# Side-chain changes in a minibinder against a class II aldolase/adducin domain protein

The target was a class II aldolase/adducin N-terminal domain-containing protein from Gammaproteobacteria.

Target sequence: MSTEKNLRKKLAVCHHVIHYYGWDDLLATHISARLPNGNVIITPHNVTFDKVNKKNIVTITPNGEIVSDNGYKVMPQAANIHLETYNARKNINAIIHTHSKYAVILSSLECGMQFTNQQSLRFYDDISYHHYDGLALDNEGKAIAASLGEKNSMMILDNHGIITTAESIEKAIYKHYYFEKAIEIEVKTLATGQKIRQIPQEICKKTAAQFARINTCHLEFEVFKTLTKKYR

Starting binder: LLEALRSGSPSARRAAEIVEKFFQRHKHQSLSSLGDEEAIRAKFRFFYENLGGDPKNEEIAFRAFLELMREYAK

Modelled complex:
């Protein structure tokens, strides 16, 4: 079988992509996917992203019970955040969390994403913010899911990092890649201190709609597999 | 509502500054993507309180934010 085995392979590739770009943070970042049967496959606790593979990924039930028989555990706060998000939004099937350098920097700015360039317009009218409330040790998952809301797919966690959600693993890593890149560009643009050429709101909306019609994430996933082959 | 806050006491002027900051963060979103009014109010309250807003001005400040968002959406 093969549906879970296939998705484990794809999720392992996502771990390797995040490691390849340096967006992981030792043992602290986590990603997951929802299976057709409702169970979730998720980052094994205490394994660095370059060492994650189809065999050590953990399977949990919607209630957080570990059902993989491979001896690996899951970070409790990661499970809580991911499961509460899946419970709140039925069409989300993959979740990526990072606190890479530029994601943390942007998350520390009161202004948030200002959509100063074409790269960022993929995420126009698609970003929710969640306030900082300390370490996520105390079952913060419901609050995070509530902050995401019913429509948006991307999150900025103030003073902390980011979350990407999508309907598939391939779409999640596609969106996460472009979100990380757009955030880096935004931070560097703001850091120049120069007057920033603004894009009119109607052009922002038009451009976002144009991006929504483009569906190439399968092609980007094949590129990601090639770039990260050495980790398998 | 924002001009009234700008012209008021020190606490009202602080409320106006907070409204402007929250607006700058959210002006690129539709109100529907922010959520229903209760959800938006909760996000605003956390932001407002974290920046030291005076509770007596919170409701007027929230109303000013909604007014600003509706004008910007035109």
């Amino acid at each position: 079988m093969s549906t879970e085995k296939n998705l484990r392979k794809k999720l392992a590739v996502c771990h390797h992509v995040i490691h390849y770009y340096g967006w992981d943070d030792l043992l602290a970042t986590h990603i997951s996917a929802r299976l057709p049967n409702g169970n979730v496959i998720i980052t094994p606790h205490n394994v660095t992203f370059d060492k994650v593979n189809k065999k050590n990924i953990v399977t949990i039930t919607p209630n957080g019970e570990i059902v993989s028989d491979n001896g690996y555990k899951v970070m409790p706060q990661a499970a809580n955040i991911h499961l509460e998000t899946y419970n709140a939004r039925k069409n989300i099937n993959a979740i990526i969390h990072t606190h890479s350098k530029y994601a943390v920097i942007l998350s520390s700015l009161e202004c948030g994403m200002q959509f100063t360039n074409q790269q960022s317009l993929r995420f126009y009218d698609d970003i929710s913010y969640h306030h900082y409330d300390g370490l996520a040790l105390d079952n913060e998952g419901k609050a995070i899911a509530a902050s995401l809301g019913e429509k948006n797919s991307m999150m900025i966690l103030d003073n902390h990092g980011i979350i990407t959600t999508a309907e598939s693993i391939e779409k999640a890593i596609y969106k996460h890649y472009y979100f990380e890149k757009a955030i880096e560009i935004e931070v560097k643009t703001l850091a120049t201190g120069q007057k920033i050429r603004q894009i009119p709101q109607e052009i922002c909306k038009k451009t976002a709609a144009q991006f929504a019609r483009i569906n190439t994430c399968h092609l980007e996933f094949e590129v990601f597999k090639t770039l990260t082959k050495k980790y398998r | 509502l924002l001009e009234a806050l700008r012209s008021g006491s020190p606490s009202a002027r602080r409320a106006a500054e907070i409204v402007e900051k929250f607006f700058q963060r959210h002006k690129h979103q539709s109100l529907s993507s922010l959520g229903d009014e209760e959800a938006i109010r909760a996000k605003f309250r956390f932001f407002y309180e974290n920046l030291g807003g005076d509770p007596k001005n919170e409701e007027i400040a929230f109303r000013a934010f909604l007014e600003l968002m509706r004008e910007y959406a035109k």

All structures and outcomes here were predicted rather than measured, so experiments might show different effects.

## Round 1: methionine in place of Arg25

Methionine at position 25 was predicted to be strongly deleterious. In the binder's second helix, arginine had formed a salt bridge with target Asp158, hydrogen-bonded to the Leu109 and Glu110 backbone, and rested against Tyr129. Methionine cannot supply those polar interactions, which probably explained why the variant had no reliable docking position. The starting design remained the parent.

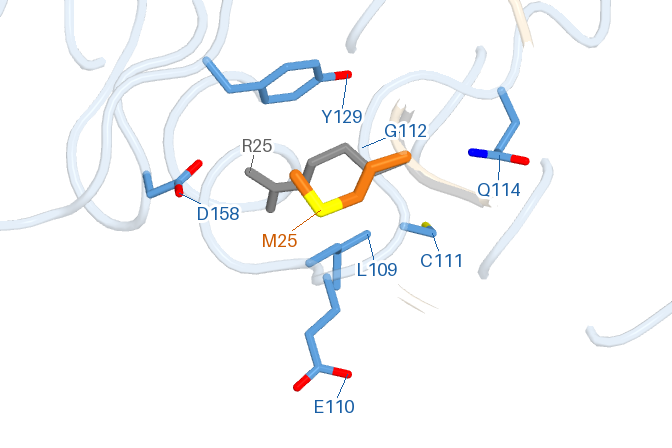
Binder Arg25 (old, gray) and methionine (new, orange), overlaid on the parent's pose near target Glu110, Tyr129 and Asp158 (blue). Each close-up shows one of several predicted models, with close polar atoms joined by dashes; the text goes by what most predictions agree on, which may be fewer bonds.

## Round 2: histidine in place of Ser30

This change was predicted to be neutral and was not kept. The loop residue lost its side-chain hydrogen bond to target Asp125 but retained the backbone one, suggesting that the hydroxyl was dispensable.

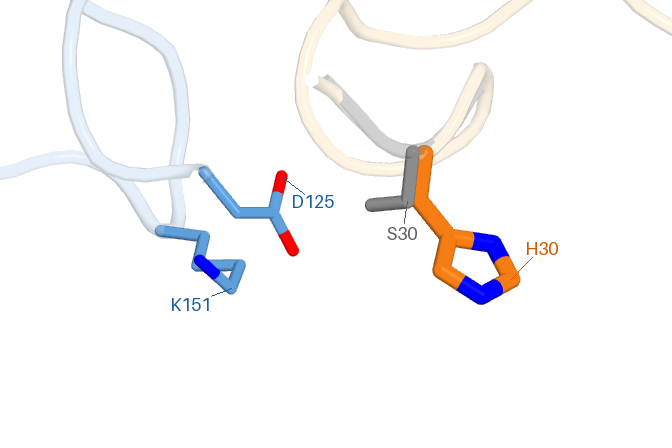
Histidine in place of Ser30, beside target Asp125 and Lys151.

## Round 3: tryptophan in place of His28, leucine in place of Lys43

Predicted affinity was far lower with this pair, and the parent stood. His28 had nestled against target Gln114, Phe115 and Tyr124, while Lys43, in the third helix, had hydrogen-bonded to the target's Ser147 backbone. The variant could not be placed with confidence. An oversized ring or the lost amine might have been responsible.

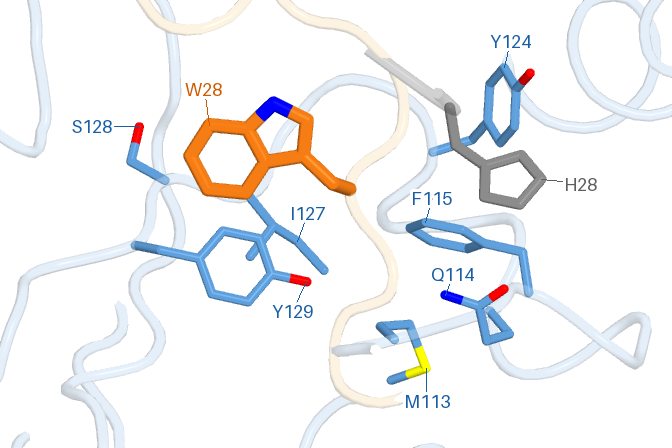
Tryptophan in place of His28, overlaid on the parent's pose near target Gln114, Phe115 and Tyr124.

## Round 4: glutamine in place of Arg25, aspartate in place of Ser33

This variant was expected to be a much weaker binder and was dropped. No dependable complex emerged. Glutamine lacked the charge for target Asp158, and aspartate may have been repelled by target Asp125, formerly a hydrogen-bond partner of Ser33.

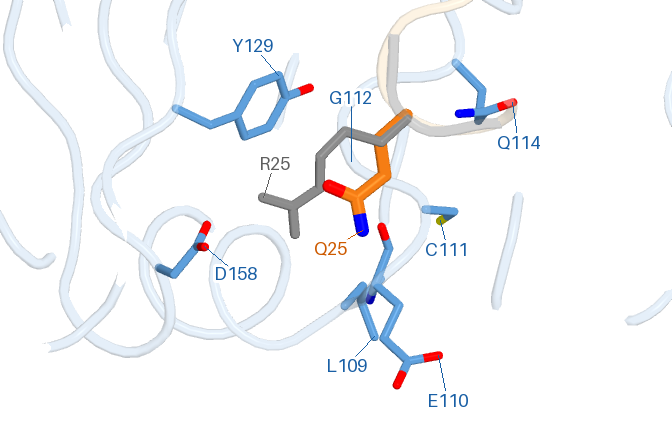
Glutamine in place of Arg25, overlaid on the parent's pose near target Tyr129 and Asp158.

## Round 5: alanine in place of Arg25, glycine in place of Ala73

Together these changes were expected to reduce affinity sharply, and neither was kept. The binding geometry became uncertain. Ala73, in the fourth helix, had only grazed target Gln201 and Lys205, so truncating the well-connected arginine seemed the likelier cause.

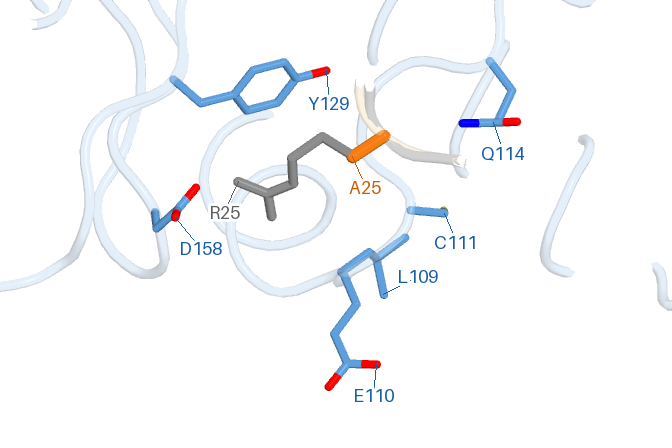
Alanine in place of Arg25, overlaid on the parent's pose near target Glu110 and Asp158.

## Round 6: tyrosine in place of His28

Predicted affinity was about the same with tyrosine, so the parent stayed. The new ring preserved the packing against target Gln114, Phe115 and Tyr124. Tyr28 added hydrogen bonds to Gln114 and the Asp125 backbone, and binder Ser32 gained one to target Lys151, without evident benefit.

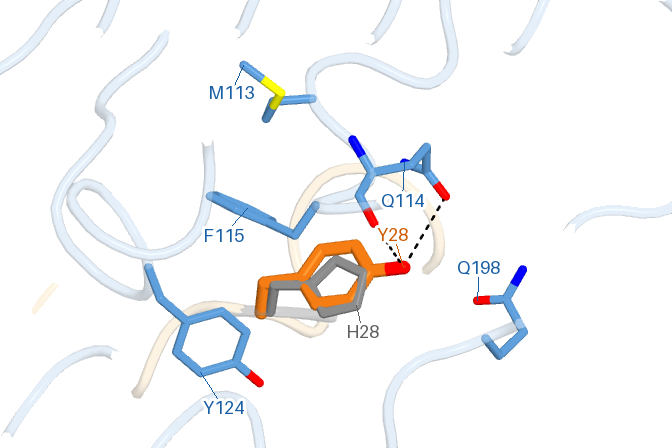
Tyrosine in place of His28, beside target Gln114, Phe115 and Tyr124.

## Round 7: glutamate in place of Arg25, tryptophan in place of Tyr72

The pair was predicted to be highly deleterious and was discarded. There was no trustworthy bound structure, but glutamate would plausibly be repelled by target Asp158 and Glu110. The effect of enlarging Tyr72, which had lain against target Gln201, could not be separated out.

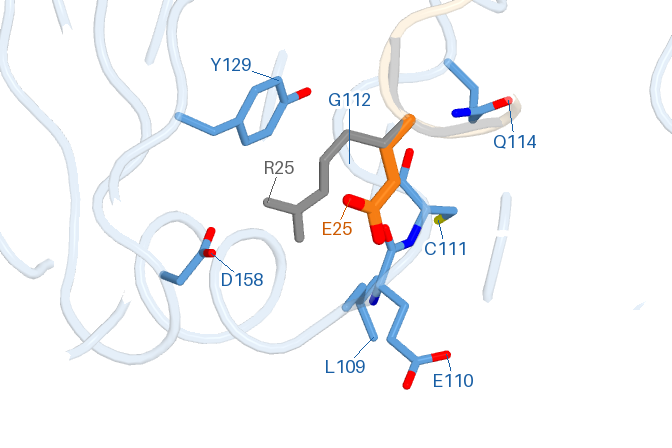
Glutamate in place of Arg25, overlaid on the parent's pose near target Glu110 and Asp158.

## Round 8: valine in place of His28

Valine was expected to reduce affinity and was not adopted. It still touched target Phe115 and Tyr124 but lost Gln114. Although binder Gln29 gained packing against target Asp125, Ser30 lost its hydrogen bonds there, and Ser33 its bond to target Asn152. The short, branched side chain seemed to support the whole loop less well.

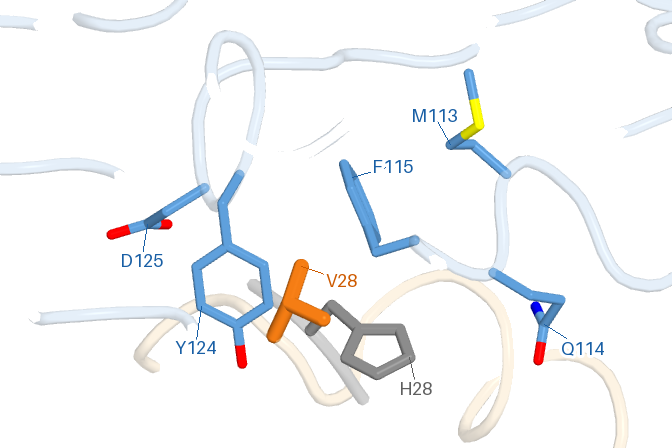
Valine in place of His28, beside target Gln114, Phe115 and Tyr124.

## Round 9: glutamate in place of Lys21

Reversing this charge made predicted affinity far lower, leaving the parent unchanged. Lys21, in the second helix, had formed a salt bridge with target Glu110. Turning attraction into repulsion probably explained the absence of a convincing complex.

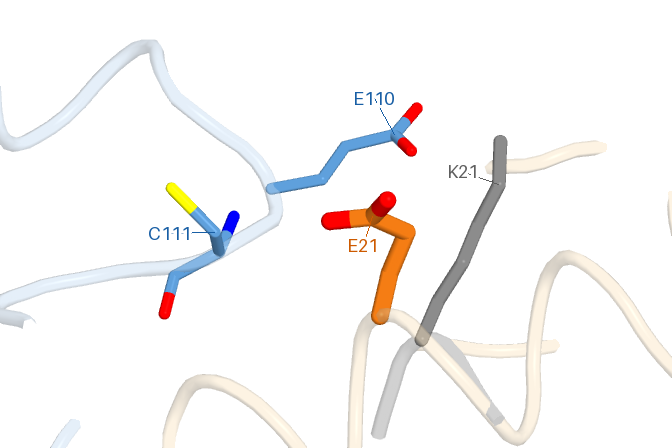
Glutamate in place of Lys21, beside target Glu110 and Cys111.

## Round 10: phenylalanine in place of Arg25, lysine in place of Gln29

A much weaker binder was expected from this pair, which was set aside. Its placement was unresolved. Phenylalanine could not reproduce arginine's polar contacts, and lysine may have disturbed the hydrogen bond from position 29 to the target's Ile127 backbone.

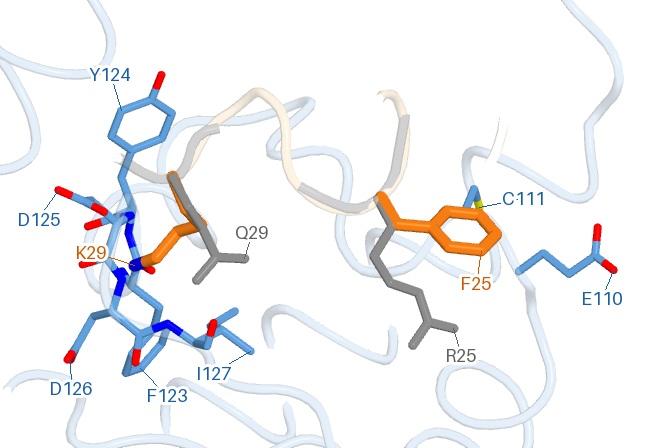
Phenylalanine in place of Arg25 and lysine in place of Gln29, overlaid on the parent's pose near target Glu110 and Ile127.

## Round 11: tyrosine in place of His26, asparagine in place of His28, glutamate in place of Ser30 and Phe46

This set was predicted to be severely deleterious and was not carried forward. No reliable arrangement was found. Binder His26 had leaned on target Tyr129, and Phe46 on target His131. Disrupted ring packing or a new acid near target Asp125 could have contributed, but no change was isolated.

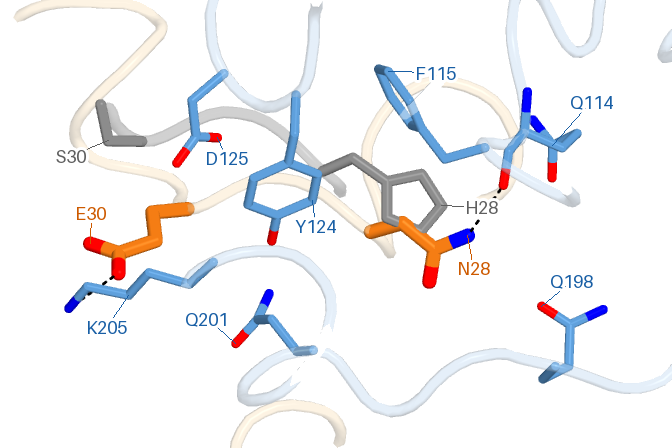
Asparagine in place of His28 and glutamate in place of Ser30, near target Phe115, Tyr124 and Asp125.

## Round 12: arginine in place of Gln24, asparagine in place of Gln29

These changes were expected to enhance affinity, and the variant became the parent. Arg24, in the second helix, kept the backbone hydrogen bond to target Gln114 and added packing against Cys111. The shorter amide of Asn29 still reached the target's Ile127 backbone. Binder His28 also gained hydrogen bonds to target Gln114 and the Asp125 backbone, suggesting that the pair seated the loop better.

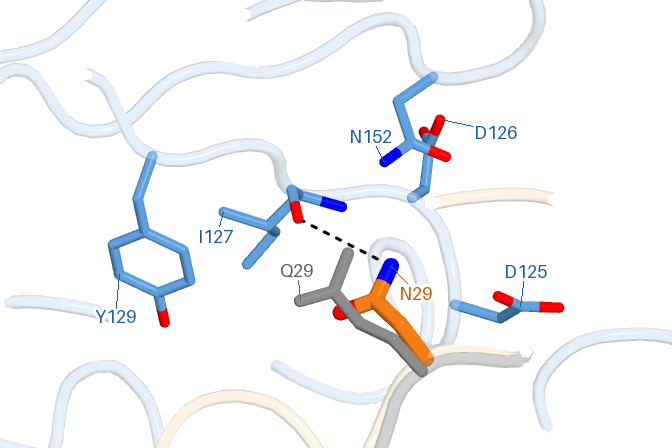
Asparagine in place of Gln29, beside target Asp125, Ile127 and Asn152.

## Round 13: glycine in place of Ser33

Glycine left predicted affinity essentially unchanged and was not retained. Position 33 lost its hydrogen bonds to target Asp125 and Asn152. Perhaps in compensation, binder Asn29 bonded to Asn152 and Arg24 settled against target Gln114.

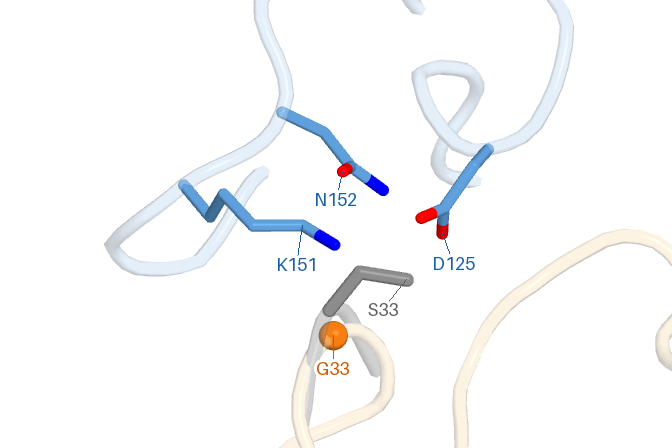
Glycine in place of Ser33, beside target Asp125, Lys151 and Asn152.

## Round 14: tyrosine in place of Lys21, serine in place of Asn29

This combination was expected to reduce affinity greatly, so the parent stood. The salt bridge to target Glu110 and the hydrogen bond to the Ile127 backbone disappeared, presumably because tyrosine was uncharged and serine too short. Binder His28, Ser33 and Lys43 also lost contacts, while Leu51 gained packing against target Glu110.

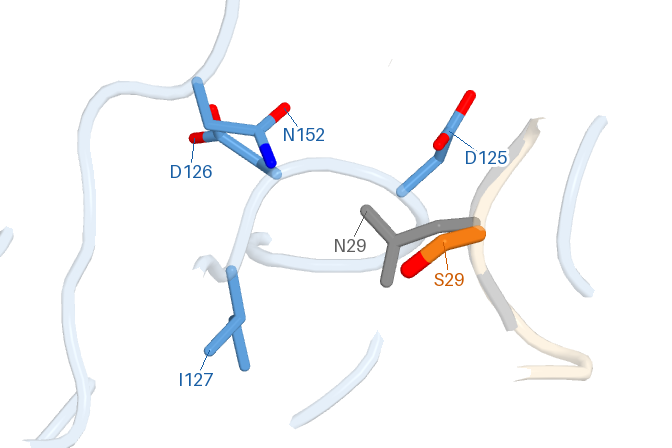
Serine in place of Asn29, beside target Asp125 and Ile127.

## Round 15: arginine in place of Asn50

Arginine was predicted to be beneficial here and was carried forward. Asn50, in the third helix, had made no persistent contact, whereas arginine hydrogen-bonded to the target's Tyr132 backbone. Its longer reach probably extended the interface.

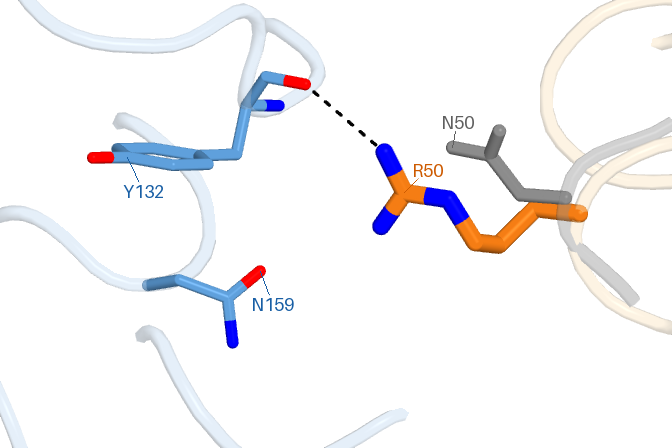
Arginine in place of Asn50, beside target Tyr132 and Asn159.

## Round 16: glutamate in place of Ala4 and Ser32, phenylalanine in place of His28, histidine in place of Tyr72

The variant was expected to be a stronger binder and became the parent. Phe28 gave up a hydrogen bond to target Gln114 but kept the ring packing and the backbone bond to Asp125. Glu32 newly lay against target Lys151, where opposite charges may have helped. His72 preserved the contacts with target Gln201, and Glu4 made no lasting contact. No single change could be credited.

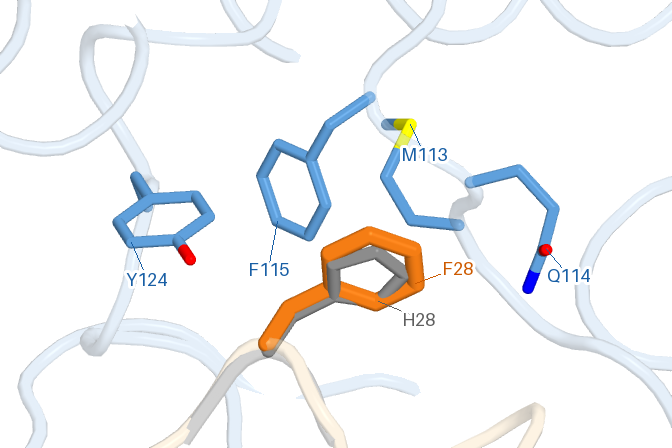
Phenylalanine in place of His28, beside target Gln114, Phe115 and Tyr124.

## Round 17: arginine in place of Lys21

This change was predicted to be neutral, and lysine stayed. Arginine maintained the salt bridge to target Glu110, and both it and binder Phe47 gained packing there. Positive charge appeared to matter more than the extra contact.

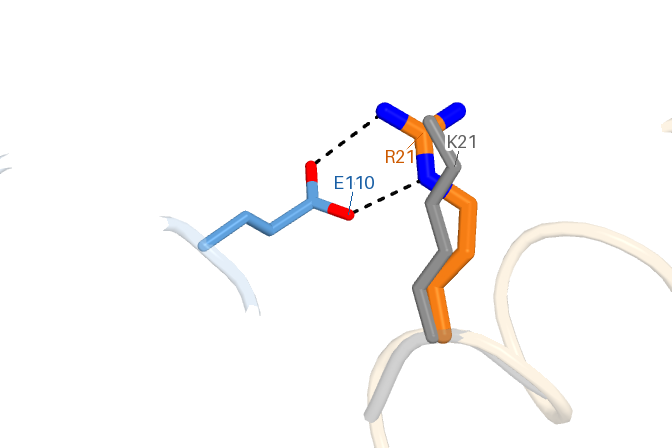
Arginine in place of Lys21, beside target Glu110.

## The final design and what the predictions favored

The best design came from round 16 and included the changes from rounds 12 and 15. Its predicted affinity was far higher than the starting binder's, and its interface was modelled with confidence.

Final binder: LLEELRSGSPSARRAAEIVEKFFRRHKFNSLESLGDEEAIRAKFRFFYERLGGDPKNEEIAFRAFLELMREHAK

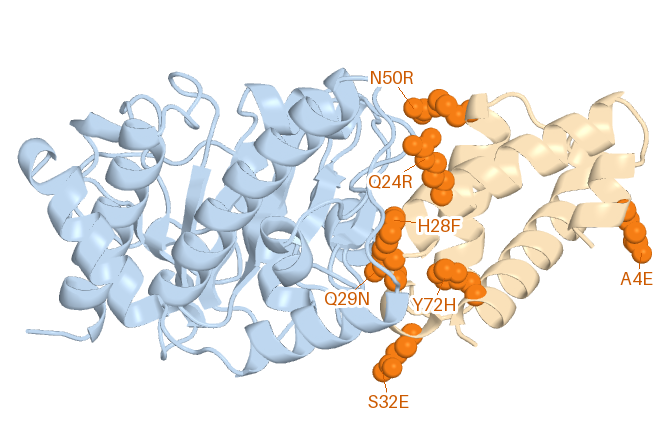
The final complex, with the target pale blue, the binder pale orange and side chains that differ from the start as orange spheres.

The predictions favored positive charge on the binder's second helix: arginine at 25 for target Asp158 and the Leu109 and Glu110 backbone, and lysine or arginine at 21 for Glu110. In the binder's loop, they favored a medium-sized aromatic ring at 28 against target Gln114, Phe115 and Tyr124, and apparently an amide at 29 for the Ile127 backbone. The hydroxyls of binder Ser30 and Ser33 each seemed dispensable.

Arginine at 50, reaching the target's Tyr132 backbone, gave the only predicted gain traced to a single change. Binder Arg24, Phe28, Asn29, Glu32 and His72 were favored only as parts of combinations. The clearest things to avoid were losing the positive charge at 21 or 25 and trading the ring at 28 for valine.